The target is an iron-sulfur cluster assembly accessory protein from Chromatiales.

Target sequence: MITLTPAAAAKIREAAQEAGVDEPRIRVAAQRALDGEFQYAFGFDDLGVQEHDFRFQSEGVEIVVSRDSMPLLDGATLDFVEIEPGDFRFIFLNPNDPSYVPPAEGGQGT

Starting binder sequence: SEEELIEEVVEEARRNGLRVYFLTKNGVERVHVPKGDPEALDELRRVLRRLFREDPEYGEFIVNFMRELLRRRQ

The two are predicted to dock like this:
């Protein structure tokens, strides 16, 4: 299962509106590079879902993932976060990614 | 060849338009090609050439991803 945060979904719907798309569907892909690092992409996919694709619905956005990407993306969340004041980026919160650090409840260890 | 892959994607993007986000170590990049926009197509070529130059494995990944999106429009 792959999900979007409300912030990511809102940004995706904003981009879809700019492109004239009323019902956004995104395709999400991942691969494991030779050095073991995960690489990601996503984009608008307004075509019909292929038989082997996985389909999810999150926050009013349809998400499509190929068979090859699904094992790498299962349990992942796409978020849109402010990394610095005024600087927002999409990130993948993906437990399968060795570089992923799960969100800590700040101030741990007090 | 990488140039052949790039030109296939560019031609399909010319016909159909394209919007893709991909994550690099320097952040997220966005490619937006309105249908038939020659300046956007030139920017797409520059982005893809740069990706291949910097990381050929990622360049191939992105091109194949874009081709999948563009092929599925049919």
């Amino acid at each position: 299962m792959i999900t979007l945060t409300p912030a990511a979904a809102a940004k995706i719907r904003e981009a879809a509106q700019e492109a004239g798309v009323d019902e956004p569907r995104i395709r999400v892909a991942a691969q494991r590079a030779l050095d073991g690092e995960f690489q990601y992409a996503f984009g608008f996919d307004d075509l019909g879902v292929q038989e082997h694709d996985f389909r999810f619905q999150s926050e009013g956005v349809e998400i499509v993932v190929s068979r090859d990407s699904m094992p790498l993306l299962d349990g992942a969340t796409l978020d849109f976060v402010e990394i610095e004041p005024g600087d927002f980026r999409f990130i993948f919160l993906n437990p399968n990614d060795p570089s992923y650090v799960p969100p800590a409840e700040g101030g741990q260890g007090t | 060849s990488e140039e052949e892959l790039i030109e296939e994607v560019v031609e399909e993007a010319r016909r159909n338009g394209l919007r893709v986000y991909f994550l690099t170590k320097n952040g997220v990049e966005r490619v937006h090609v309105p249908k038939g926009d020659p300046e956007a197509l030139d920017e797409l070529r520059r982005v893809l050439r740069r990706l291949f130059r910097e990381d050929p494995e990622y360049g191939e990944f992105i091109v194949n991803f874009m081709r999948e999106l563009l092929r599925r429009r049919q």

No laboratory measurements stand behind this text: every structure and every binding outcome is a computational prediction.

### Step 1: L23M

What happens if L23, on the binder's first strand, becomes methionine? The design is level by the score with the reference, meaning the best design so far, and the reference stays as it is. L23 pairs backbone to backbone with the target's Y40 and packs against I91 and F92. M23 keeps the pairing and F92, and swaps I91 for Y40, F42 and F90. One greasy side chain probably does the work of another here.

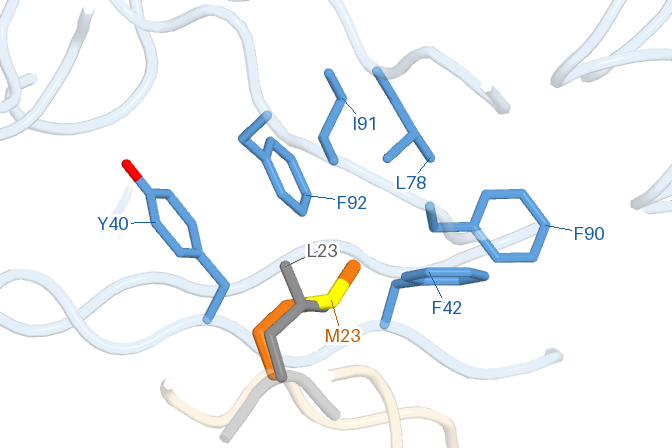
L23M, with the old side chain in gray, the new one in orange and target residues Y40, F42, L78, F90, I91 and F92 in blue. Only one of the repeated predictions is pictured each time, with dashes for its possible hydrogen bonds; the discussion ignores those that don't recur across predictions.

### Step 2: R19E

R19 opens the same binder strand; what if its positive charge is replaced by a negative one? R19E is superior by the score and becomes the reference. Before and after, residue 19 pairs through its backbone with the target's F44 and packs on that same residue. The listed contacts are identical, so they do not explain the gain.

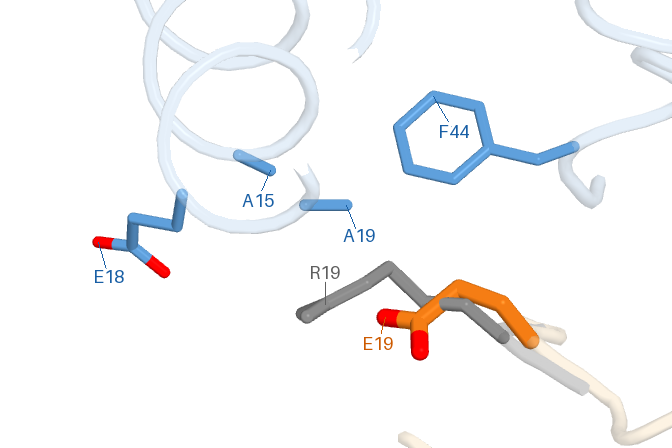
R19E beside target residues A15, E18, A19 and F44.

### Step 3: R72K and R73E

Near the binder's C-terminal end, what do R72K and R73E do together? By the score the pair is neither superior nor inferior, so the reference is kept. R72 only grazes the target's D45, L47 and G48, while K72 settles against L47. R73 has a salt bridge with D46 and a contact with L47; E73 has no steady contact. Losing that bridge seems to cost little, perhaps because this tail adds little to the predicted binding.

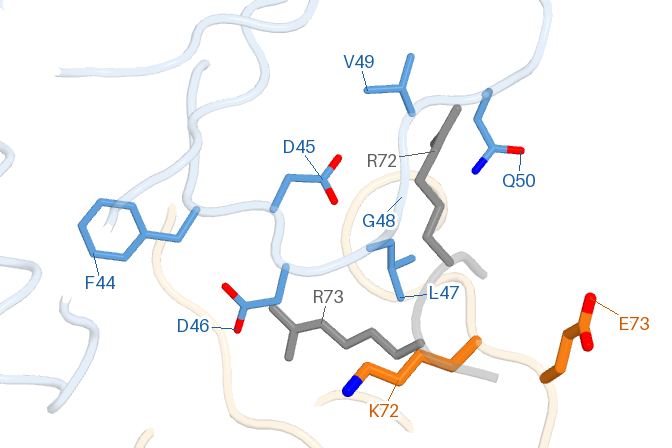
R72K and R73E near target residues F44, D45, D46, L47, G48, V49 and Q50.

### Step 4: Y21W

Can a larger aromatic ring do more at position 21, in the middle of the first strand? Y21W is superior by the score, and W21 enters the reference. Y21 pairs with the backbone of the target's F42 and packs on F42 and F90. W21 keeps all of that and also reaches A15 and F44. The likely reason is size: the wider ring covers more of a nonpolar surface.

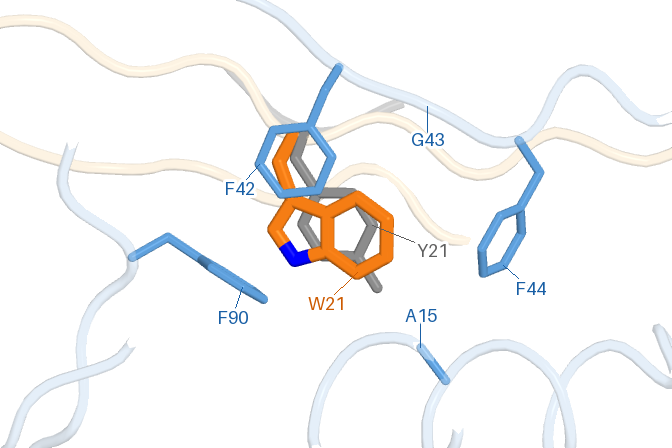
Y21W against target residues A15, F42, G43, F44 and F90.

### Step 5: V20F and F65W

Does more aromatic bulk also help at V20, on the first strand, and F65, on the third helix? V20F with F65W is far inferior by the score, and the reference stands. Residue 20 grazes the target's F42 and G43 either way. W65 keeps F65's contacts with R27, A29, A41 and F42 and adds G43. Nearby, though, the binder's F61 loses A41, and E68 loses its salt bridge with R27. The added bulk may disturb these neighbors, but the step cannot say which replacement is responsible.

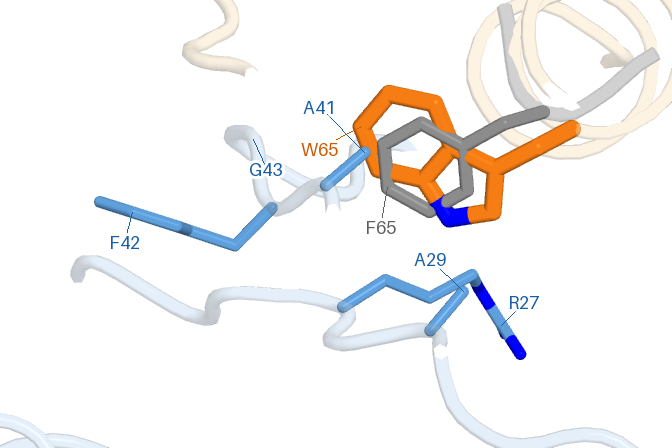
F65W among target residues R27, A29, A41, F42 and G43.

### Step 6: R73Q

What if R73, in the C-terminal loop, becomes neutral but stays polar? R73Q is on a par with the reference by the score, and the reference does not change. The salt bridge with the target's D46 and the packing on L47 both disappear, leaving Q73 without a steady contact. As with R73E, which was tried beside R72K, the charge at this position appears dispensable.

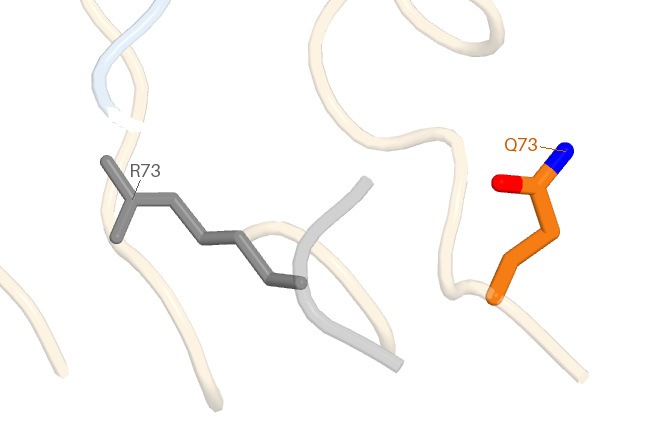
R73Q, with the old binder laid onto the new pose and no target residue close enough to be drawn.

### Step 7: W21M and L23A

How does the first strand fare when two of its side chains shrink at once, through W21M and L23A? Far inferior by the score is the answer, so both residues are kept. M21 holds its backbone pairing and its packing on the target's F42 and F90 but loses A15 and F44. A23 loses every steady contact, including the backbone pairing with Y40. Less nonpolar surface is the probable cause, though the two effects cannot be separated.

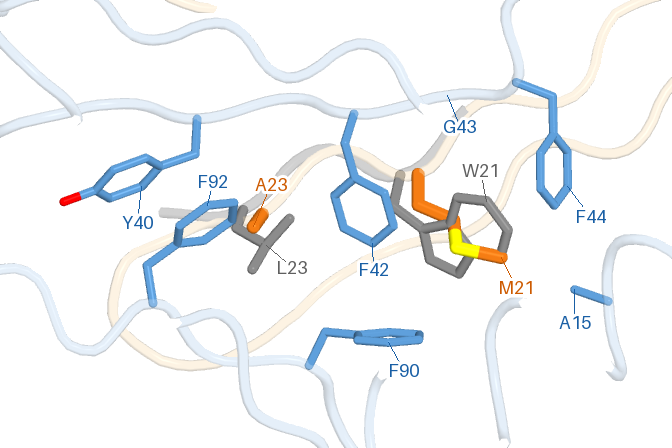
W21M and L23A facing target residues A15, Y40, F42, G43, F44, F90 and F92.

### Step 8: T24N and Y58F

What do T24N, at the end of the first strand, and Y58F, on the third helix, do as a pair? Together they are superior by the score, and both join the reference. T24 grazes the target's Q39; N24 grazes E37 as well. F58 packs on Q39 just as Y58 does, without the hydroxyl. Around them, the backbone of the binder's K25 gains a hydrogen bond to E37, and D55 gains one to Q39, although D55 also sits near the like-charged E37. The new hydrogen bonds may help, but the credit cannot be divided.

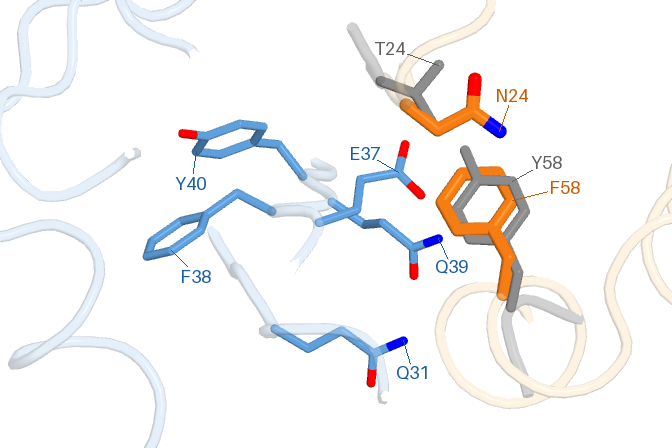
Y58F and T24N near target residues Q31, E37, F38, Q39 and Y40.

### Step 9: W21M and L23A, again

Does the changed reference, now with N24 and F58, tolerate W21M and L23A any better? It does not: the pair is again far inferior by the score, and the reference remains. M21 loses the target's A15 but keeps F42 and F90. This time A23 holds its backbone pairing with Y40, yet it no longer packs on Y40, F42 or F92. Backbone pairing alone is apparently not enough; the nonpolar side chains seem to matter too.

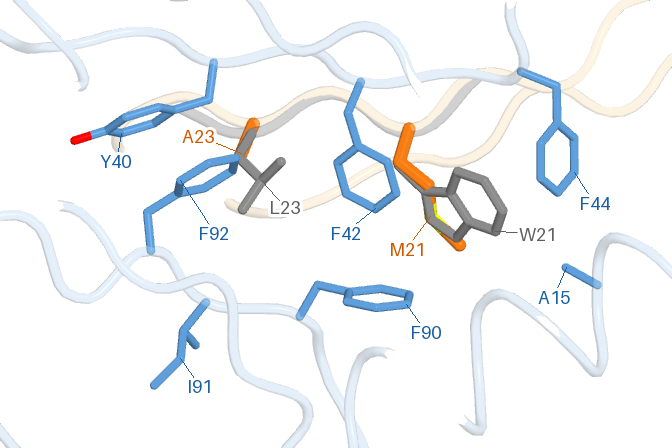
W21M and L23A on the updated reference, with target residues A15, Y40, F42, F44, F90, I91 and F92.

### Step 10: Q74N

What can a replacement do at Q74, the binder's last residue? Q74N leaves the design even with the reference by the score, and Q74 stays. Neither side chain has a steady contact with the target, and both are polar and uncharged, so little reason for a difference is visible.

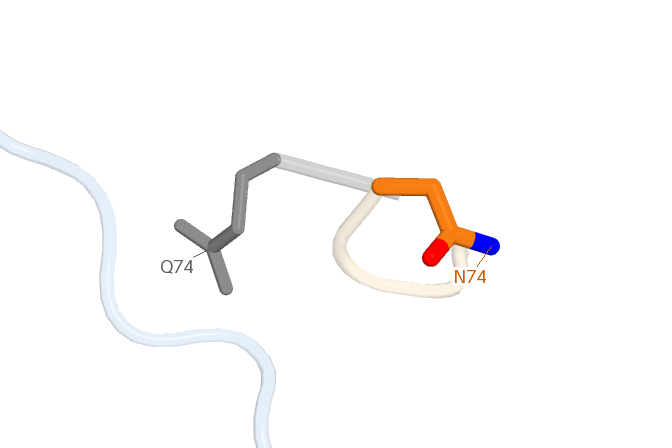
Q74N, with the old binder laid onto the new pose and no target residue close enough to be drawn.

### Step 11: E19H

Is a negative charge needed at position 19, on the first strand? E19H matches the reference by the score, and E19 is retained. H19 keeps both the backbone pairing with the target's F44 and the packing on it. Since histidine does as well as glutamate, the negative charge does not look essential.

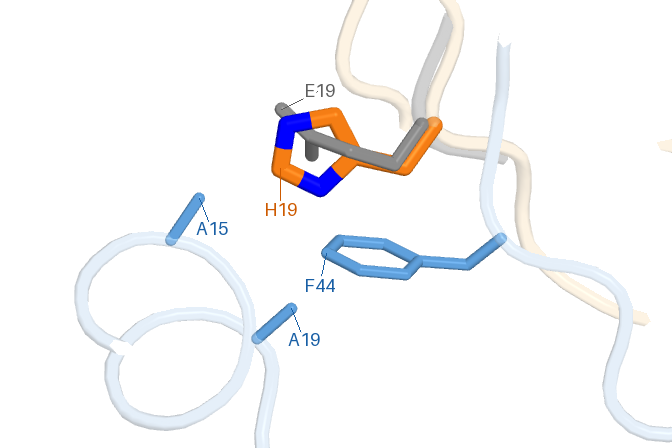
E19H beside target residues A15, A19 and F44.

### Step 12: E19D and F61E

What follows from shortening an acid on the first strand, E19D, while placing one on the third helix, F61E? The combination is far inferior by the score, and the reference is unchanged. D19 still packs on the target's F44 but loses the backbone pairing. F61 packs on A29, A30, Q31, Q39, Y40 and A41; E61 keeps only Q31. A charged side chain probably suits this largely nonpolar patch poorly, though E19D may share the blame.

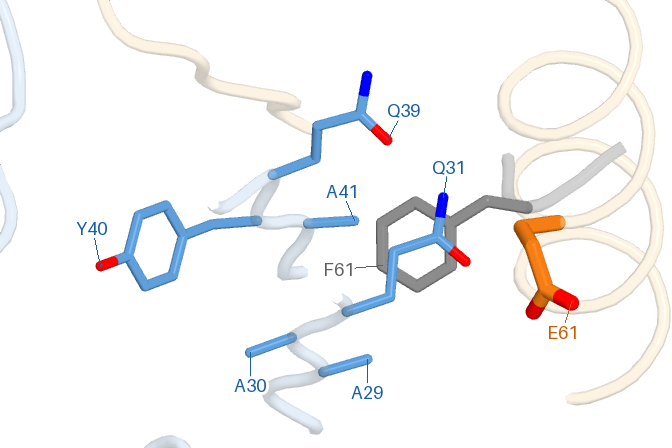
F61E over target residues A29, A30, Q31, Q39, Y40 and A41.

### Step 13: W21Y

With the other replacements in place, does position 21 still favor tryptophan over tyrosine? W21Y is inferior by the score, so W21 stays. Y21 keeps the backbone pairing with the target's F42 and the packing on F42 and F90, but A15 is lost. This agrees with the earlier Y21W step: the smaller ring probably covers too little.

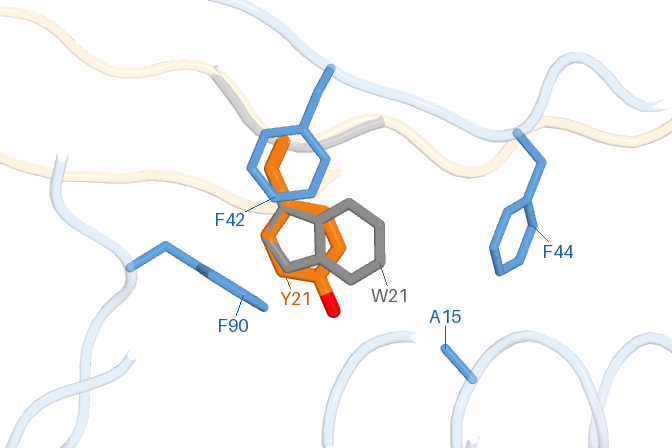
W21Y against target residues A15, F42, F44 and F90.

### Step 14: N24M

Could a longer, nonpolar side chain make better use of position 24, at the strand's end? N24M is inferior by the score, and N24 is kept. N24 grazes the target's E37 and Q39; M24 has no steady contact. The hydrogen bond from the binder's D55 to Q39 goes too, even as L23 gains F90 and I91. A greasy side chain is likely a poor match for this polar edge.

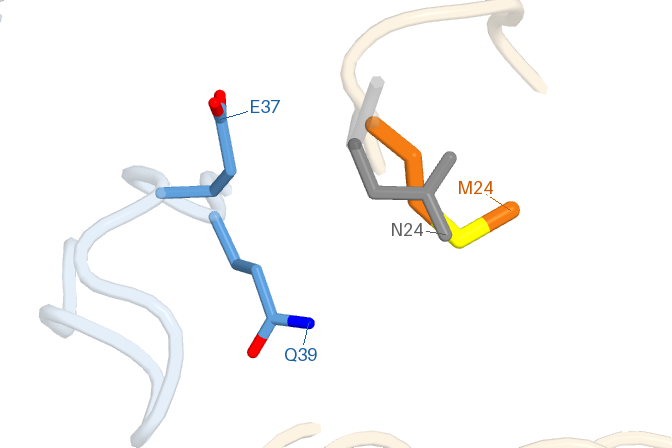
N24M near target residues E37 and Q39.

### Step 15: L23E and R30P

What if L23 on the first strand takes a charge while R30 on the second loses one, through L23E and R30P? This pair is inferior by the score, and the reference holds. E23 keeps its backbone pairing with the target's Y40 and its packing there, but not F42 or F92. P30 has no steady contact, so the salt bridge from R30 to E18 is gone. Both losses could plausibly hurt, and nothing here separates them.

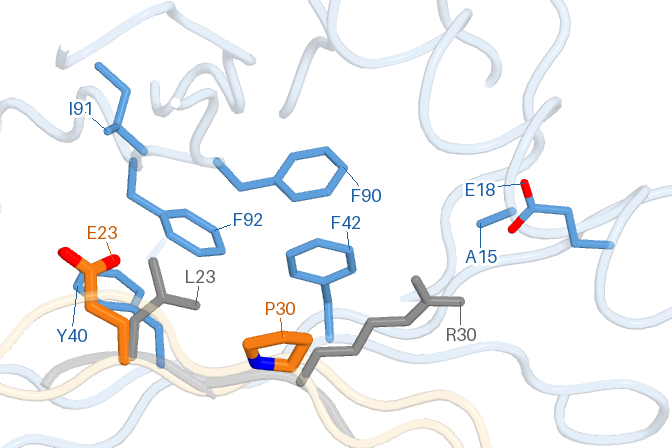
L23E and R30P with target residues A15, E18, Y40, F42, F90, I91 and F92.

### Step 16: V28D

On the second strand, can V28 give way to an acid? V28D comes out equal to the reference by the score, and V28 remains. Both side chains pack on the target's R89, and D28 adds a hydrogen bond to the backbone of F90. An acid beside an arginine is reasonable chemistry, but any benefit may be offset by the loss of a nonpolar side chain.

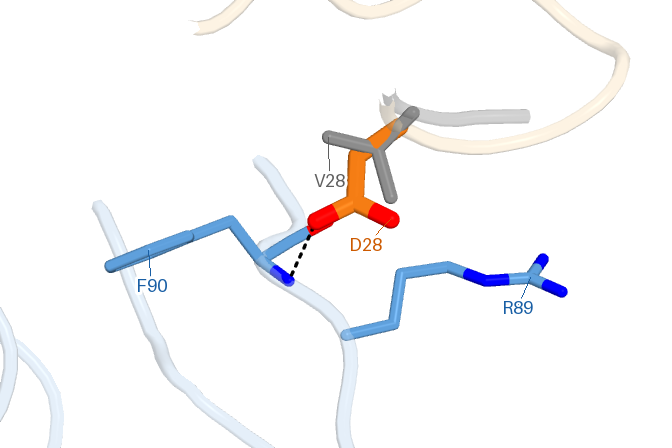
V28D beside target residues R89 and F90.

### Step 17: K25A and F61A

How much is lost when K25, in the loop after the first strand, and F61, on the third helix, are both cut back to alanine? K25A with F61A is inferior by the score, and the reference stays. A25 loses the backbone hydrogen bond to the target's E37 and the packing on it. A61 merely grazes Q31, where F61 covers six residues. Lost aromatic surface is a likely factor, but K25A may contribute.

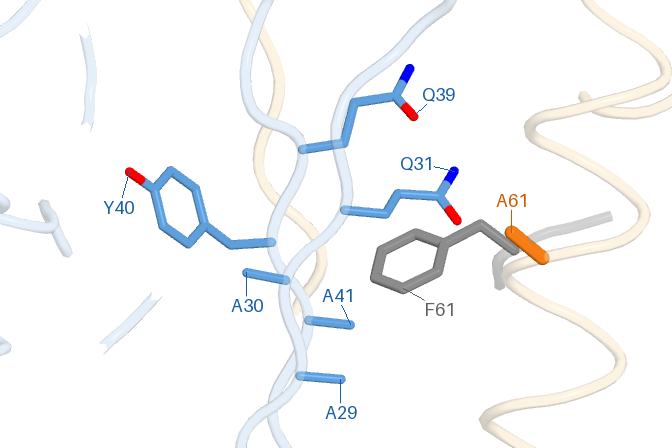
F61A over target residues A29, A30, Q31, Q39, Y40 and A41.

### Step 18: L23T

Can a small polar side chain that forms its own hydrogen bond stand in for L23? L23T is inferior by the score, and L23 is kept. T23 retains the backbone pairing with the target's Y40, and its side chain adds a hydrogen bond to Y40's backbone. It loses the packing on F42 and F92, however. The extra bond probably does not repay the lost nonpolar contact.

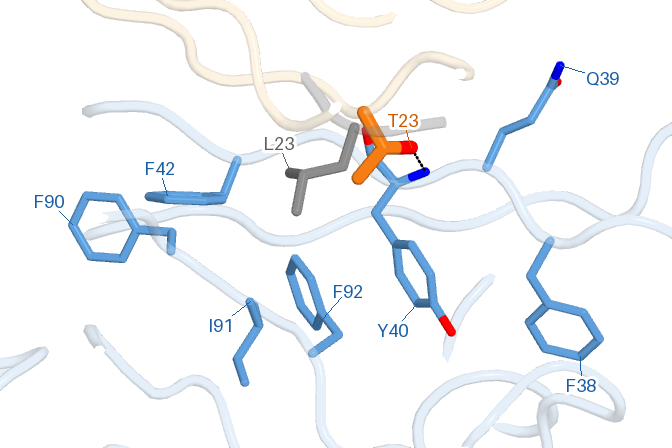
L23T among target residues F38, Q39, Y40, F42, F90, I91 and F92.

### The design that results

The best design carries R19E, Y21W, T24N and Y58F, and is far superior to the starting design by the score.

Final binder sequence: SEEELIEEVVEEARRNGLEVWFLNKNGVERVHVPKGDPEALDELRRVLRRLFREDPEFGEFIVNFMRELLRRRQ

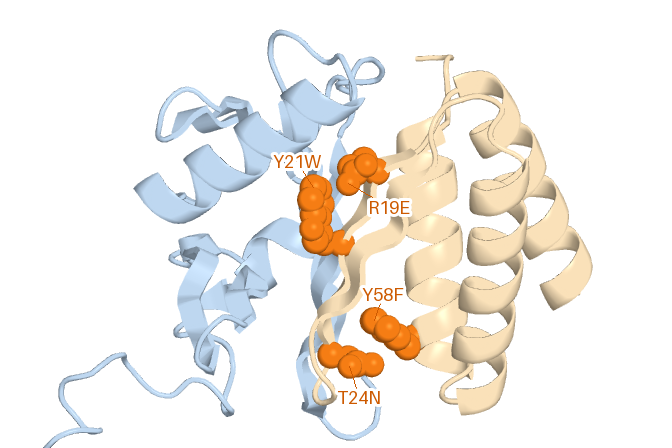
The whole final complex, with the target in pale blue, the binder in pale orange and the side chains that differ from the start as orange spheres.

### What this target wants from a binder

The predictions favor a binder whose first strand pairs with the target's Y40, F42 and F44 while its side chains cover the nonpolar surface around them. Position 21 wants tryptophan, which beats tyrosine in both directions. Position 23 wants a sizeable nonpolar side chain: leucine and methionine are level, while threonine is inferior even with an added hydrogen bond. At position 19, glutamate is superior to arginine and histidine equals glutamate, for reasons the contacts do not show.

On the third helix, F61 appears to want its large aromatic ring, although both of its replacements were tested with a partner. F65 is best left alone for now, since F65W was tried only with V20F. F58 is part of a superior pair, so its own share is unknown.

At the polar edge near the target's E37 and Q39, asparagine at position 24 is favored over methionine. R30's salt bridge with E18 is worth keeping as a precaution, as its loss was tested only beside L23E. Position 28 accepts valine or aspartate, and the C-terminal tail tolerates change.

What to avoid, then, is shrinking the strand's nonpolar side chains, putting charge into the patch under F61, or counting on one new hydrogen bond to replace lost packing.